# Editing an antibody against a mycobacterial superoxide dismutase

The starting design is an antibody Fv that sits against the Cu-Zn superoxide dismutase of Mycobacterium, with its light domain (VL) across a set of strands and its heavy domain (VH) on a neighbouring loop. Every structure and outcome here comes from computer prediction, with nothing measured at the bench.

Target: MPGAQGLTTQLRAPDGTEVATAKFEFGNGFATVTIVTTGTGHLTPGFHGVHIHQAGKCEPNSVAPSGGAPGDFLSAGGHFQVPGRAKAGQSSGDLTSLQVRGDGSGTLVTTTDAFTMDDLVSGEKTAIIIHAGADNFANIPADRYNQANGTPGPDQTTLTTGDAGKRVACGVIGSG

Starting design: VH: EVQLQQSGPELVQPGASVKISCKTSGYTFTDSDIHWVKQSHGKSLEWIGGINPYNGKTSYKQSFKDKATLTVDKSSSTAYMELNSLTSEDSAVYYCATSPYEYWGQGTLVTVSA VL: DILLTQSPAILSVSPGERVSFSCRASQSIIFFLHWFQQRINGSPRLLIEYADELKSGIPSRFSGSGSGTDFTLTINSVESEDIADYYCQQTRGIVTTFGSGTKLEIK

Predicted starting complex, target first:
Amino acid sequence: MPGAQGLTTQLRAPDGTEVATAKFEFGNGFATVTIVTTGTGHLTPGFHGVHIHQAGKCEPNSVAPSGGAPGDFLSAGGHFQVPGRAKAGQSSGDLTSLQVRGDGSGTLVTTTDAFTMDDLVSGEKTAIIIHAGADNFANIPADRYNQANGTPGPDQTTLTTGDAGKRVACGVIGSG
Amino acid sequence: EVQLQQSGPELVQPGASVKISCKTSGYTFTDSDIHWVKQSHGKSLEWIGGINPYNGKTSYKQSFKDKATLTVDKSSSTAYMELNSLTSEDSAVYYCATSPYEYWGQGTLVTVSA
Amino acid sequence: DILLTQSPAILSVSPGERVSFSCRASQSIIFFLHWFQQRINGSPRLLIEYADELKSGIPSRFSGSGSGTDFTLTINSVESEDIADYYCQQTRGIVTTFGSGTKLEIK
């Protein structure tokens, strides 16, 4: 595709129903990510965490690479991290959250230089996932907050996922 | 190779029904919705409706809601469209296509003779 | 329903010329615009999806541009095999719609 620098994927619920479409455009040293809802009734009003995940799979009722109980889109694995880059509480695949309006619709346009097109489509590819709840980005100051067990700062779930909850919609990012 | 193979041409009487098949191969049938599109002679394409083969849910353009019935058979990876109460206005080529509309069947000509 | 208006109805050009096809939507469809080629007696063939994404196997002389309501399909250097009707399609609305088409003729 000489001259074309976009990737687009449809994000679908576990039953195959369309939820949103995400378009990735690359240029000027960064990616522009546009996510548009394509239906209503699938996402509650409010903020929804949006992440790129490490494997290009969107399988309902699947098992995570680390094992455990089945769940929707778990075989996509954890949040995507570009190999060889250091991270401190955030992954390359952590994006701005999608805000869903009262009518069930939303549009997000965000930019990031955390990955390139090749990072997303190489190897096992990647998946973009919308989560049920808000992403807190692990911004939980350890000097002001303790976990219920007394430990300062965010728990491991918050550190690794932003505590955004279940995976509601998934689309494989890749050439096709 | 992804293929959508449609059933052959139909010549039918007014008032009759016809059932068109669309047999798919080369991909996992439940991974993509199947859409049906009408093309009257010398005219553009008109969407009829679509079906989610995973759960059987359908959607229809309002003008086709009482005309067309979409079904699937997962065991044979085949989608079907039944058109009822045929009139001369139903004479057209009918296509099945994947979602997104990357793969199309070869078309099925339906001719409704007076 | 979202109306797609294609212009012109007929394009007649010589081999090697650059041509552009216009598609205008009655309301914003963002990037949900796709381009198809249909040769005589053939099925529609997807050329460009989501305004500007060239499908695998489509010659690089084809390109798409635009967003919102105004979209363009371009063939940089027309070849005789490009004789066909060209349609735009929008998938933003619940009901997908197609333009009326532009016929490309090669002299």

Residues are numbered sequentially along each chain, without an antibody scheme. Binder residues are marked VH or VL, and all others belong to the target.

On the strands, VL Phe31, VL Phe32 and VL Tyr50 cover a threonine-rich surface that includes Thr21 and Val36, while VL Asp52 and VL Glu53 form salt bridges with Lys23. On the loop, VH Asn52 and VH Tyr54 meet Asp15. Each step is compared with the baseline, the best design so far.

## Step 1: VH Pro53Thr

VH Pro53, in CDR-H2, makes no lasting contact with the target. What does a more flexible threonine do here?

Result: The variant scores about level with the baseline and is not kept. Threonine makes no lasting contact either, which probably explains the tolerance.

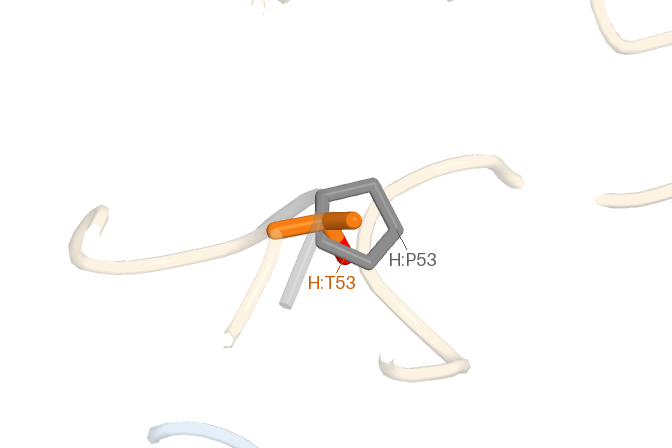
VH Pro53Thr, with the old side chain gray and the new one orange; target residues, blue in other close-ups, are too distant to be drawn. In every panel, a dashed line is a polar contact in that particular model; some don't hold up in repeat predictions, and the text doesn't count them.

## Step 2: VH Asn52His

VH Asn52 hydrogen-bonds to the backbone of Asp15. How does histidine, also polar, compare?

Result: It scores below the baseline. The hydrogen bond disappears, and the ring only grazes Arg12, Gly16 and Thr17. Histidine likely cannot place a polar atom where the compact amide does.

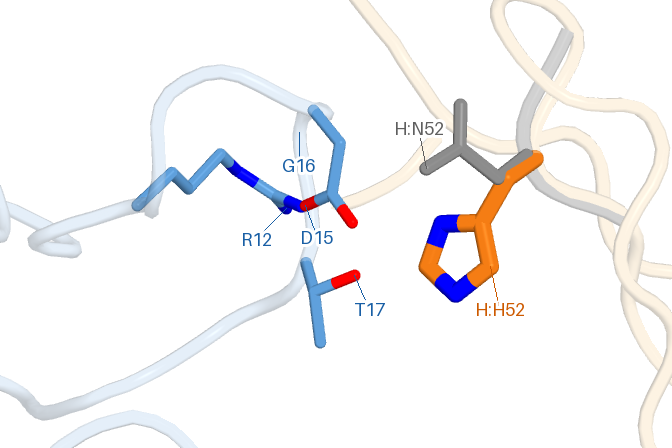
VH Asn52His with target Arg12, Asp15, Gly16 and Thr17.

## Step 3: VH Asn55Leu

VH Asn55 just brushes Asp15 and Thr17. What happens with leucine, similar in size but nonpolar?

Result: The design scores far below the baseline. Leucine rests against Asp15, probably shielding an acidic group from water without offering a hydrogen bond in return.

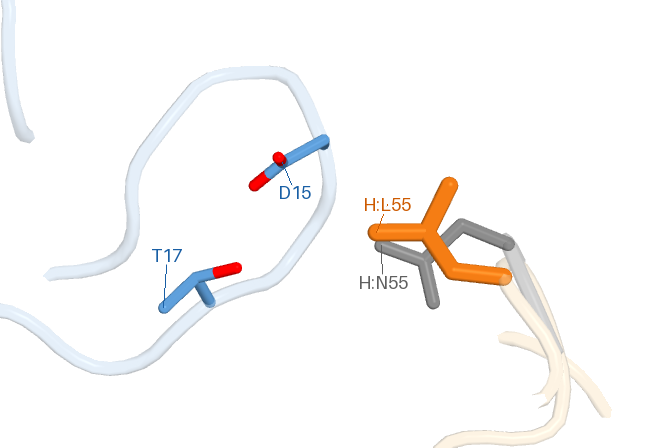
VH Asn55Leu beside target Asp15 and Thr17.

## Step 4: VL Glu53Gln

VL Glu53, in CDR-L2, lies against Gly6 and Leu7, hydrogen-bonds to Leu7 and Thr8, and pairs with Lys23. What follows from removing its charge while keeping its shape?

Result: This edit scores above the baseline and is carried forward. Glutamine nestles against Gly6, Leu7 and Lys23, without the salt bridge or, in this model, the hydrogen bonds. The contacts alone do not explain the gain, though a neutral amide may be easier to bury, especially beside the acidic VL Asp52.

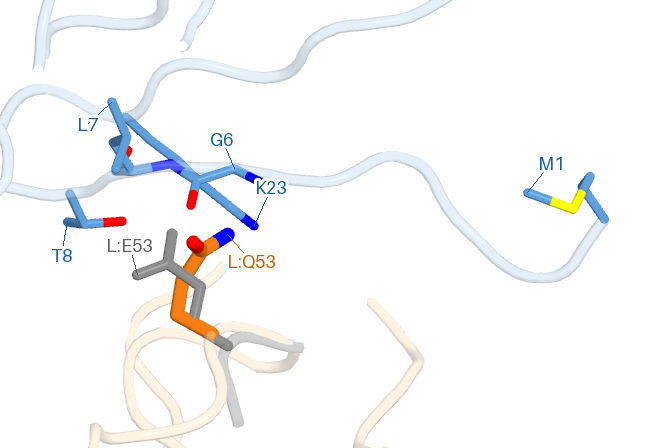
VL Glu53Gln with target Gly6, Leu7, Thr8 and Lys23.

## Step 5: VH Tyr54Arg

VH Tyr54 leans on Asp15. How does a long, positive arginine fare in place of the ring?

Result: Arginine scores above the baseline and joins VL Glu53Gln in the new one. It still touches Asp15, hydrogen-bonds to the Pro14 backbone and reaches Pro60, while VH Asn52 gains contact with Gly16. The extra reach likely seats CDR-H2 more snugly. Positive charge may also suit Asp15, although no salt bridge appears.

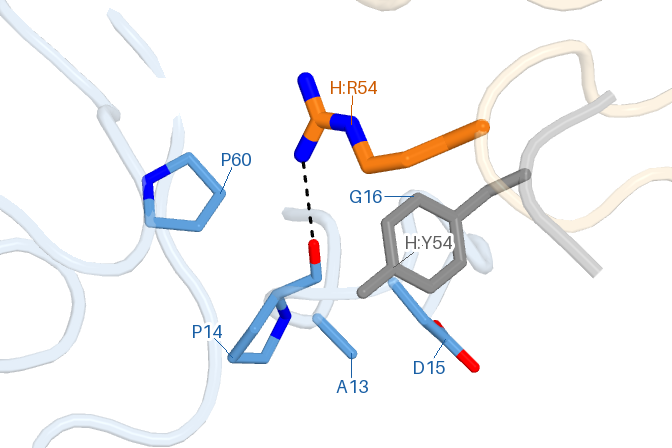
VH Tyr54Arg with target Pro14, Asp15, Gly16 and Pro60.

## Step 6: VL Phe31Tyr

VL Phe31, in CDR-L1, lies over Lys23, Thr34 and Val36. What difference does adding a hydroxyl make?

Result: The variant scores far below the baseline. Tyrosine keeps Lys23 and Thr34 but loses Val36, and VL Phe32 loses Thr38. The hydroxyl may lack room, shifting both rings.

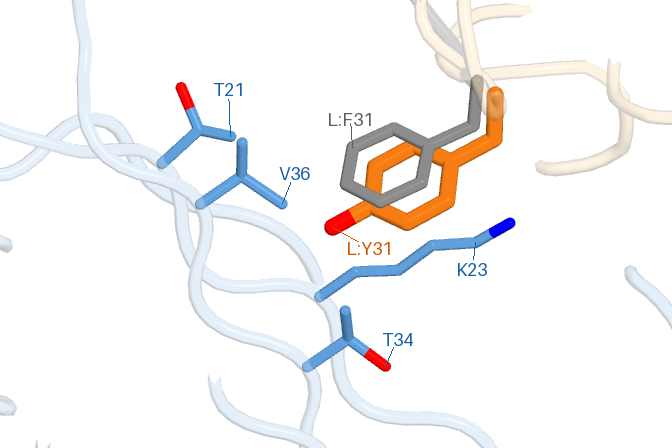
VL Phe31Tyr over target Thr21, Lys23, Thr34 and Val36.

## Step 7: VL Asp52Asn

VL Asp52 forms a salt bridge with Lys23 but also sits near the negative Glu25. How does its neutral counterpart do?

Result: The two designs score about the same, so aspartate stays. Asparagine hydrogen-bonds to both Lys23 and Glu25. Losing an attraction and relieving a repulsion plausibly cancel out.

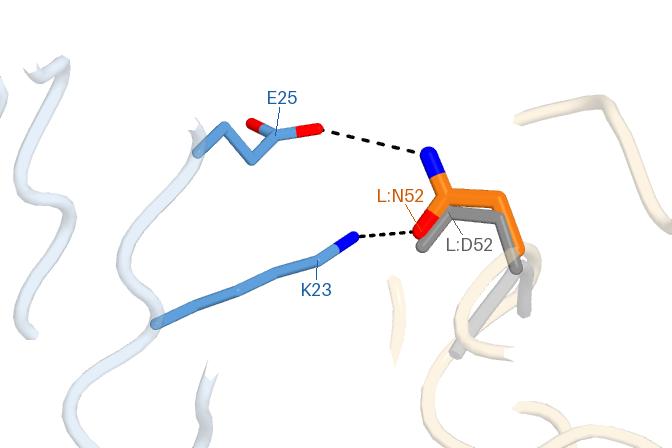
VL Asp52Asn beside target Lys23 and Glu25.

## Step 8: VH Asn52Glu

VH Asn52 now touches Gly16 as well as bonding to the Asp15 backbone. What about the longer, negative glutamate?

Result: It scores far below the baseline. The antibody cannot be placed reliably, so there are no new contacts to read. Extra length and repulsion from Asp15 are both possible causes.

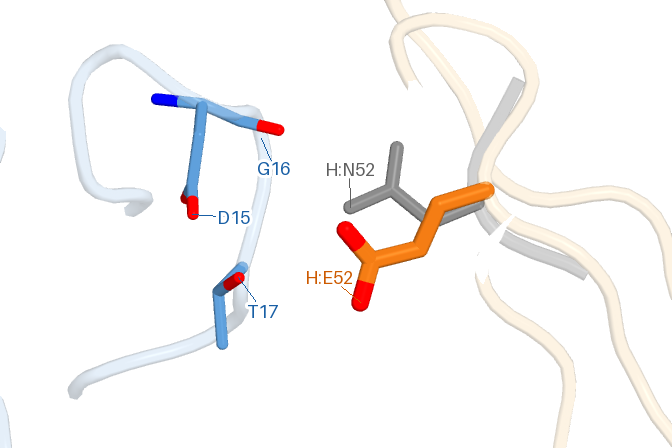
VH Asn52Glu, overlaid on the baseline pose, with target Asp15, Gly16 and Thr17.

## Step 9: VL Phe32Ser

VL Phe32 covers Thr21, Val36 and Thr38. How does a small, polar serine behave among these threonines?

Result: Serine scores far below phenylalanine and makes no stable target contact. Other VL residues pick up contacts, but VH Asn52 loses Gly16 and VH Arg54 loses Pro60. The ring probably supports the whole pose by covering the methyl groups of valine and threonine.

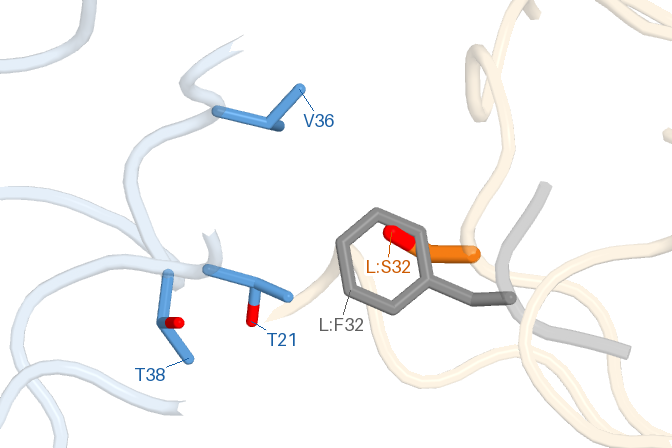
VL Phe32Ser with target Thr21, Val36 and Thr38.

## Step 10: VL Phe31Asp

VL Phe31 touches the positive Lys23, along with Thr34 and Val36. What does a short acid do here?

Result: This design scores far below the baseline, and its position on the target is uncertain. Any attraction to Lys23 apparently cannot replace the ring's nonpolar surface.

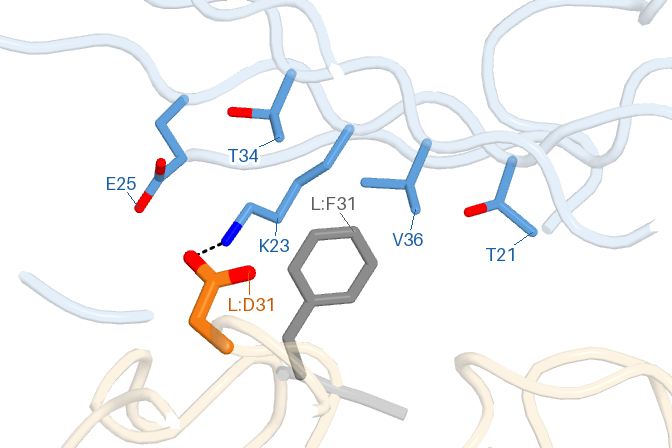
VL Phe31Asp with target Thr21, Lys23, Glu25, Thr34 and Val36.

## Step 11: VH Asn52Tyr

VH Asn52 meets Gly16 and the Asp15 backbone with a small amide. What if it becomes a large aromatic?

Result: The edit scores far below the baseline. Tyrosine touches both residues but drops the backbone hydrogen bond, and VH Arg54 lets go of Pro14 and Asp15. New bonds form from VH Asn55 to Asp15 and from VH Lys57 to Thr17, suggesting that the bulk forces a different, poorer fit.

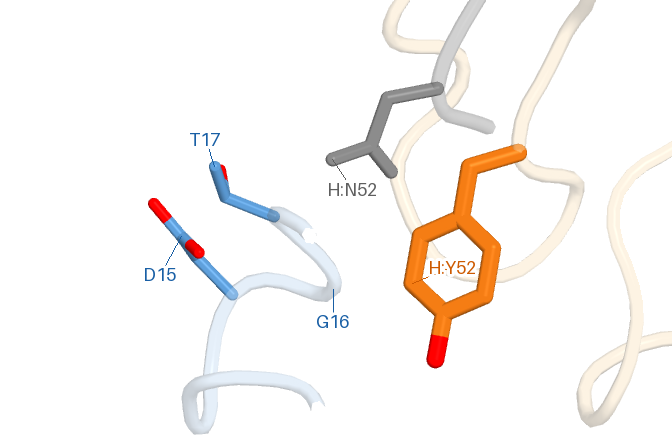
VH Asn52Tyr beside target Asp15, Gly16 and Thr17.

## Step 12: VH Asn55Tyr

In the current baseline, VH Asn55 hydrogen-bonds to Asp15. How does tyrosine, a larger hydrogen-bond donor, compare?

Result: Tyrosine scores far below asparagine. It presses on Asp15 and bonds to the Pro14 backbone, but VH Arg54 loses its own bond there, and VH Asn52 loses its Asp15 bond and Gly16 contact. The ring seems to displace its neighbours.

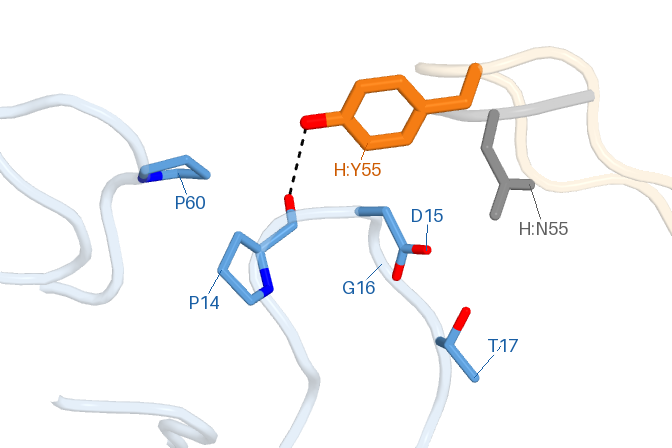
VH Asn55Tyr with target Pro14, Asp15, Gly16, Thr17 and Pro60.

## Step 13: VH Pro100His

VH Pro100, in CDR-H3, only skims Gln10. What comes of giving it histidine's longer reach?

Result: The variant scores below the baseline. Histidine hydrogen-bonds to Gln10 and touches Gly176, while VH Arg54 loses Pro60. That loss, or the loss of proline's rigidity, may outweigh the new contacts.

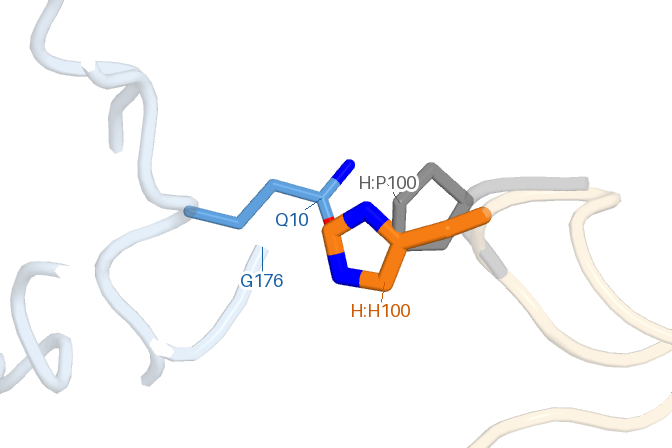
VH Pro100His with target Gln10 and Gly176.

## Step 14: VL Phe31Arg

VL Phe31 spans Lys23, Thr34 and Val36. How does arginine, with its flat, charged tip, fare there?

Result: It scores far below the baseline, with no dependable placement on the target. Losing the ring's fit is the likely problem, perhaps compounded by repulsion from Lys23.

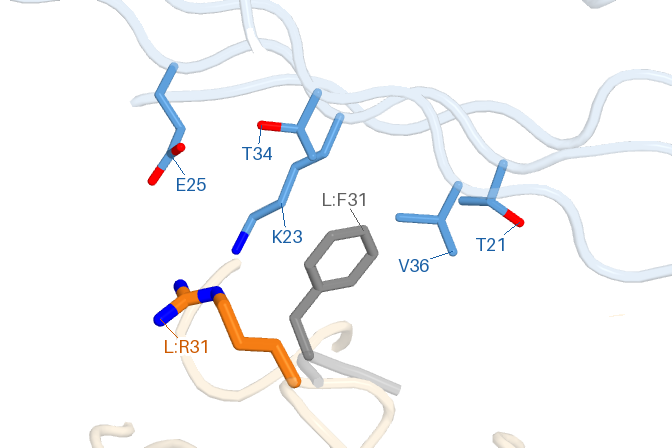
VL Phe31Arg, overlaid on the baseline pose, with target Lys23, Glu25, Thr34 and Val36.

## Step 15: VL Phe31Glu

Glutamate reaches farther than aspartate. What happens when it replaces VL Phe31 against Lys23, Thr34 and Val36?

Result: The design scores far below the baseline and yields no trustworthy arrangement of the complex. Since both charges and even tyrosine fare badly, this spot appears to need phenylalanine's shape as well as its nonpolar character.

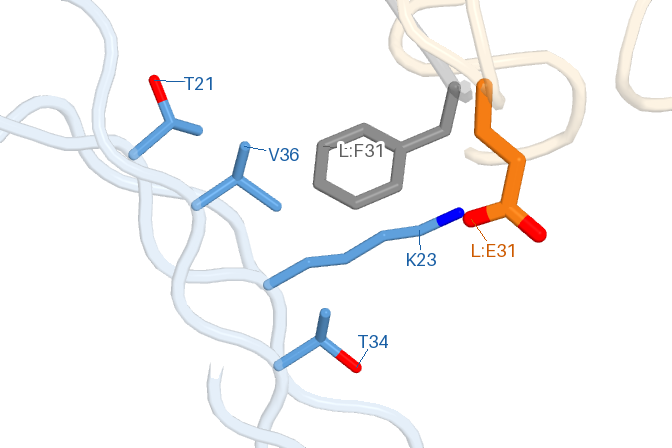
VL Phe31Glu, overlaid on the baseline pose, with target Thr21, Lys23, Thr34 and Val36.

## The final design

The best design carries VL Glu53Gln and VH Tyr54Arg. It scores far above the start, and its interface is predicted with confidence.

Final design: VH: EVQLQQSGPELVQPGASVKISCKTSGYTFTDSDIHWVKQSHGKSLEWIGGINPRNGKTSYKQSFKDKATLTVDKSSSTAYMELNSLTSEDSAVYYCATSPYEYWGQGTLVTVSA VL: DILLTQSPAILSVSPGERVSFSCRASQSIIFFLHWFQQRINGSPRLLIEYADQLKSGIPSRFSGSGSGTDFTLTINSVESEDIADYYCQQTRGIVTTFGSGTKLEIK

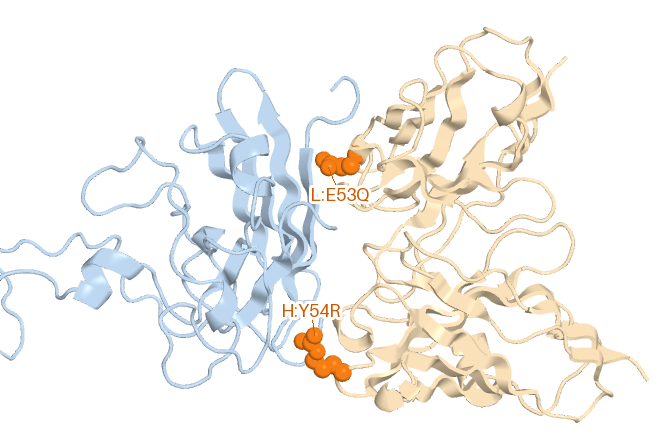
The whole final complex, target pale blue and binder pale orange, with the VL Gln53 and VH Arg54 side chains as orange spheres.

## What this target wants from a binder

On the strands, the predictions favor phenylalanines at VL 31 and VL 32, covering Val36 and the surrounding threonines. They prefer neutral glutamine to glutamate at VL 53, where it bonds to the Leu7 backbone in the final model. VL 52 accepts either aspartate or asparagine.

Around Asp15, they favor small amides at VH 52 and VH 55 for hydrogen bonding, with arginine at VH 54 reaching Pro14 and Pro60.

Other modelled contacts remain untested by edits: VH Asp33 with Arg12, VH Ser99 with Gln10 and Glu18, VL Tyr50 with Thr8, Thr21 and Lys23, and VL Arg92 with Thr37.

The predictions argue against charge or a hydroxyl at VL 31, serine at VL 32, larger residues at VH 52, leucine or tyrosine at VH 55, and histidine at VH 100. On this target, added contacts seem to help only when the neighbours keep theirs.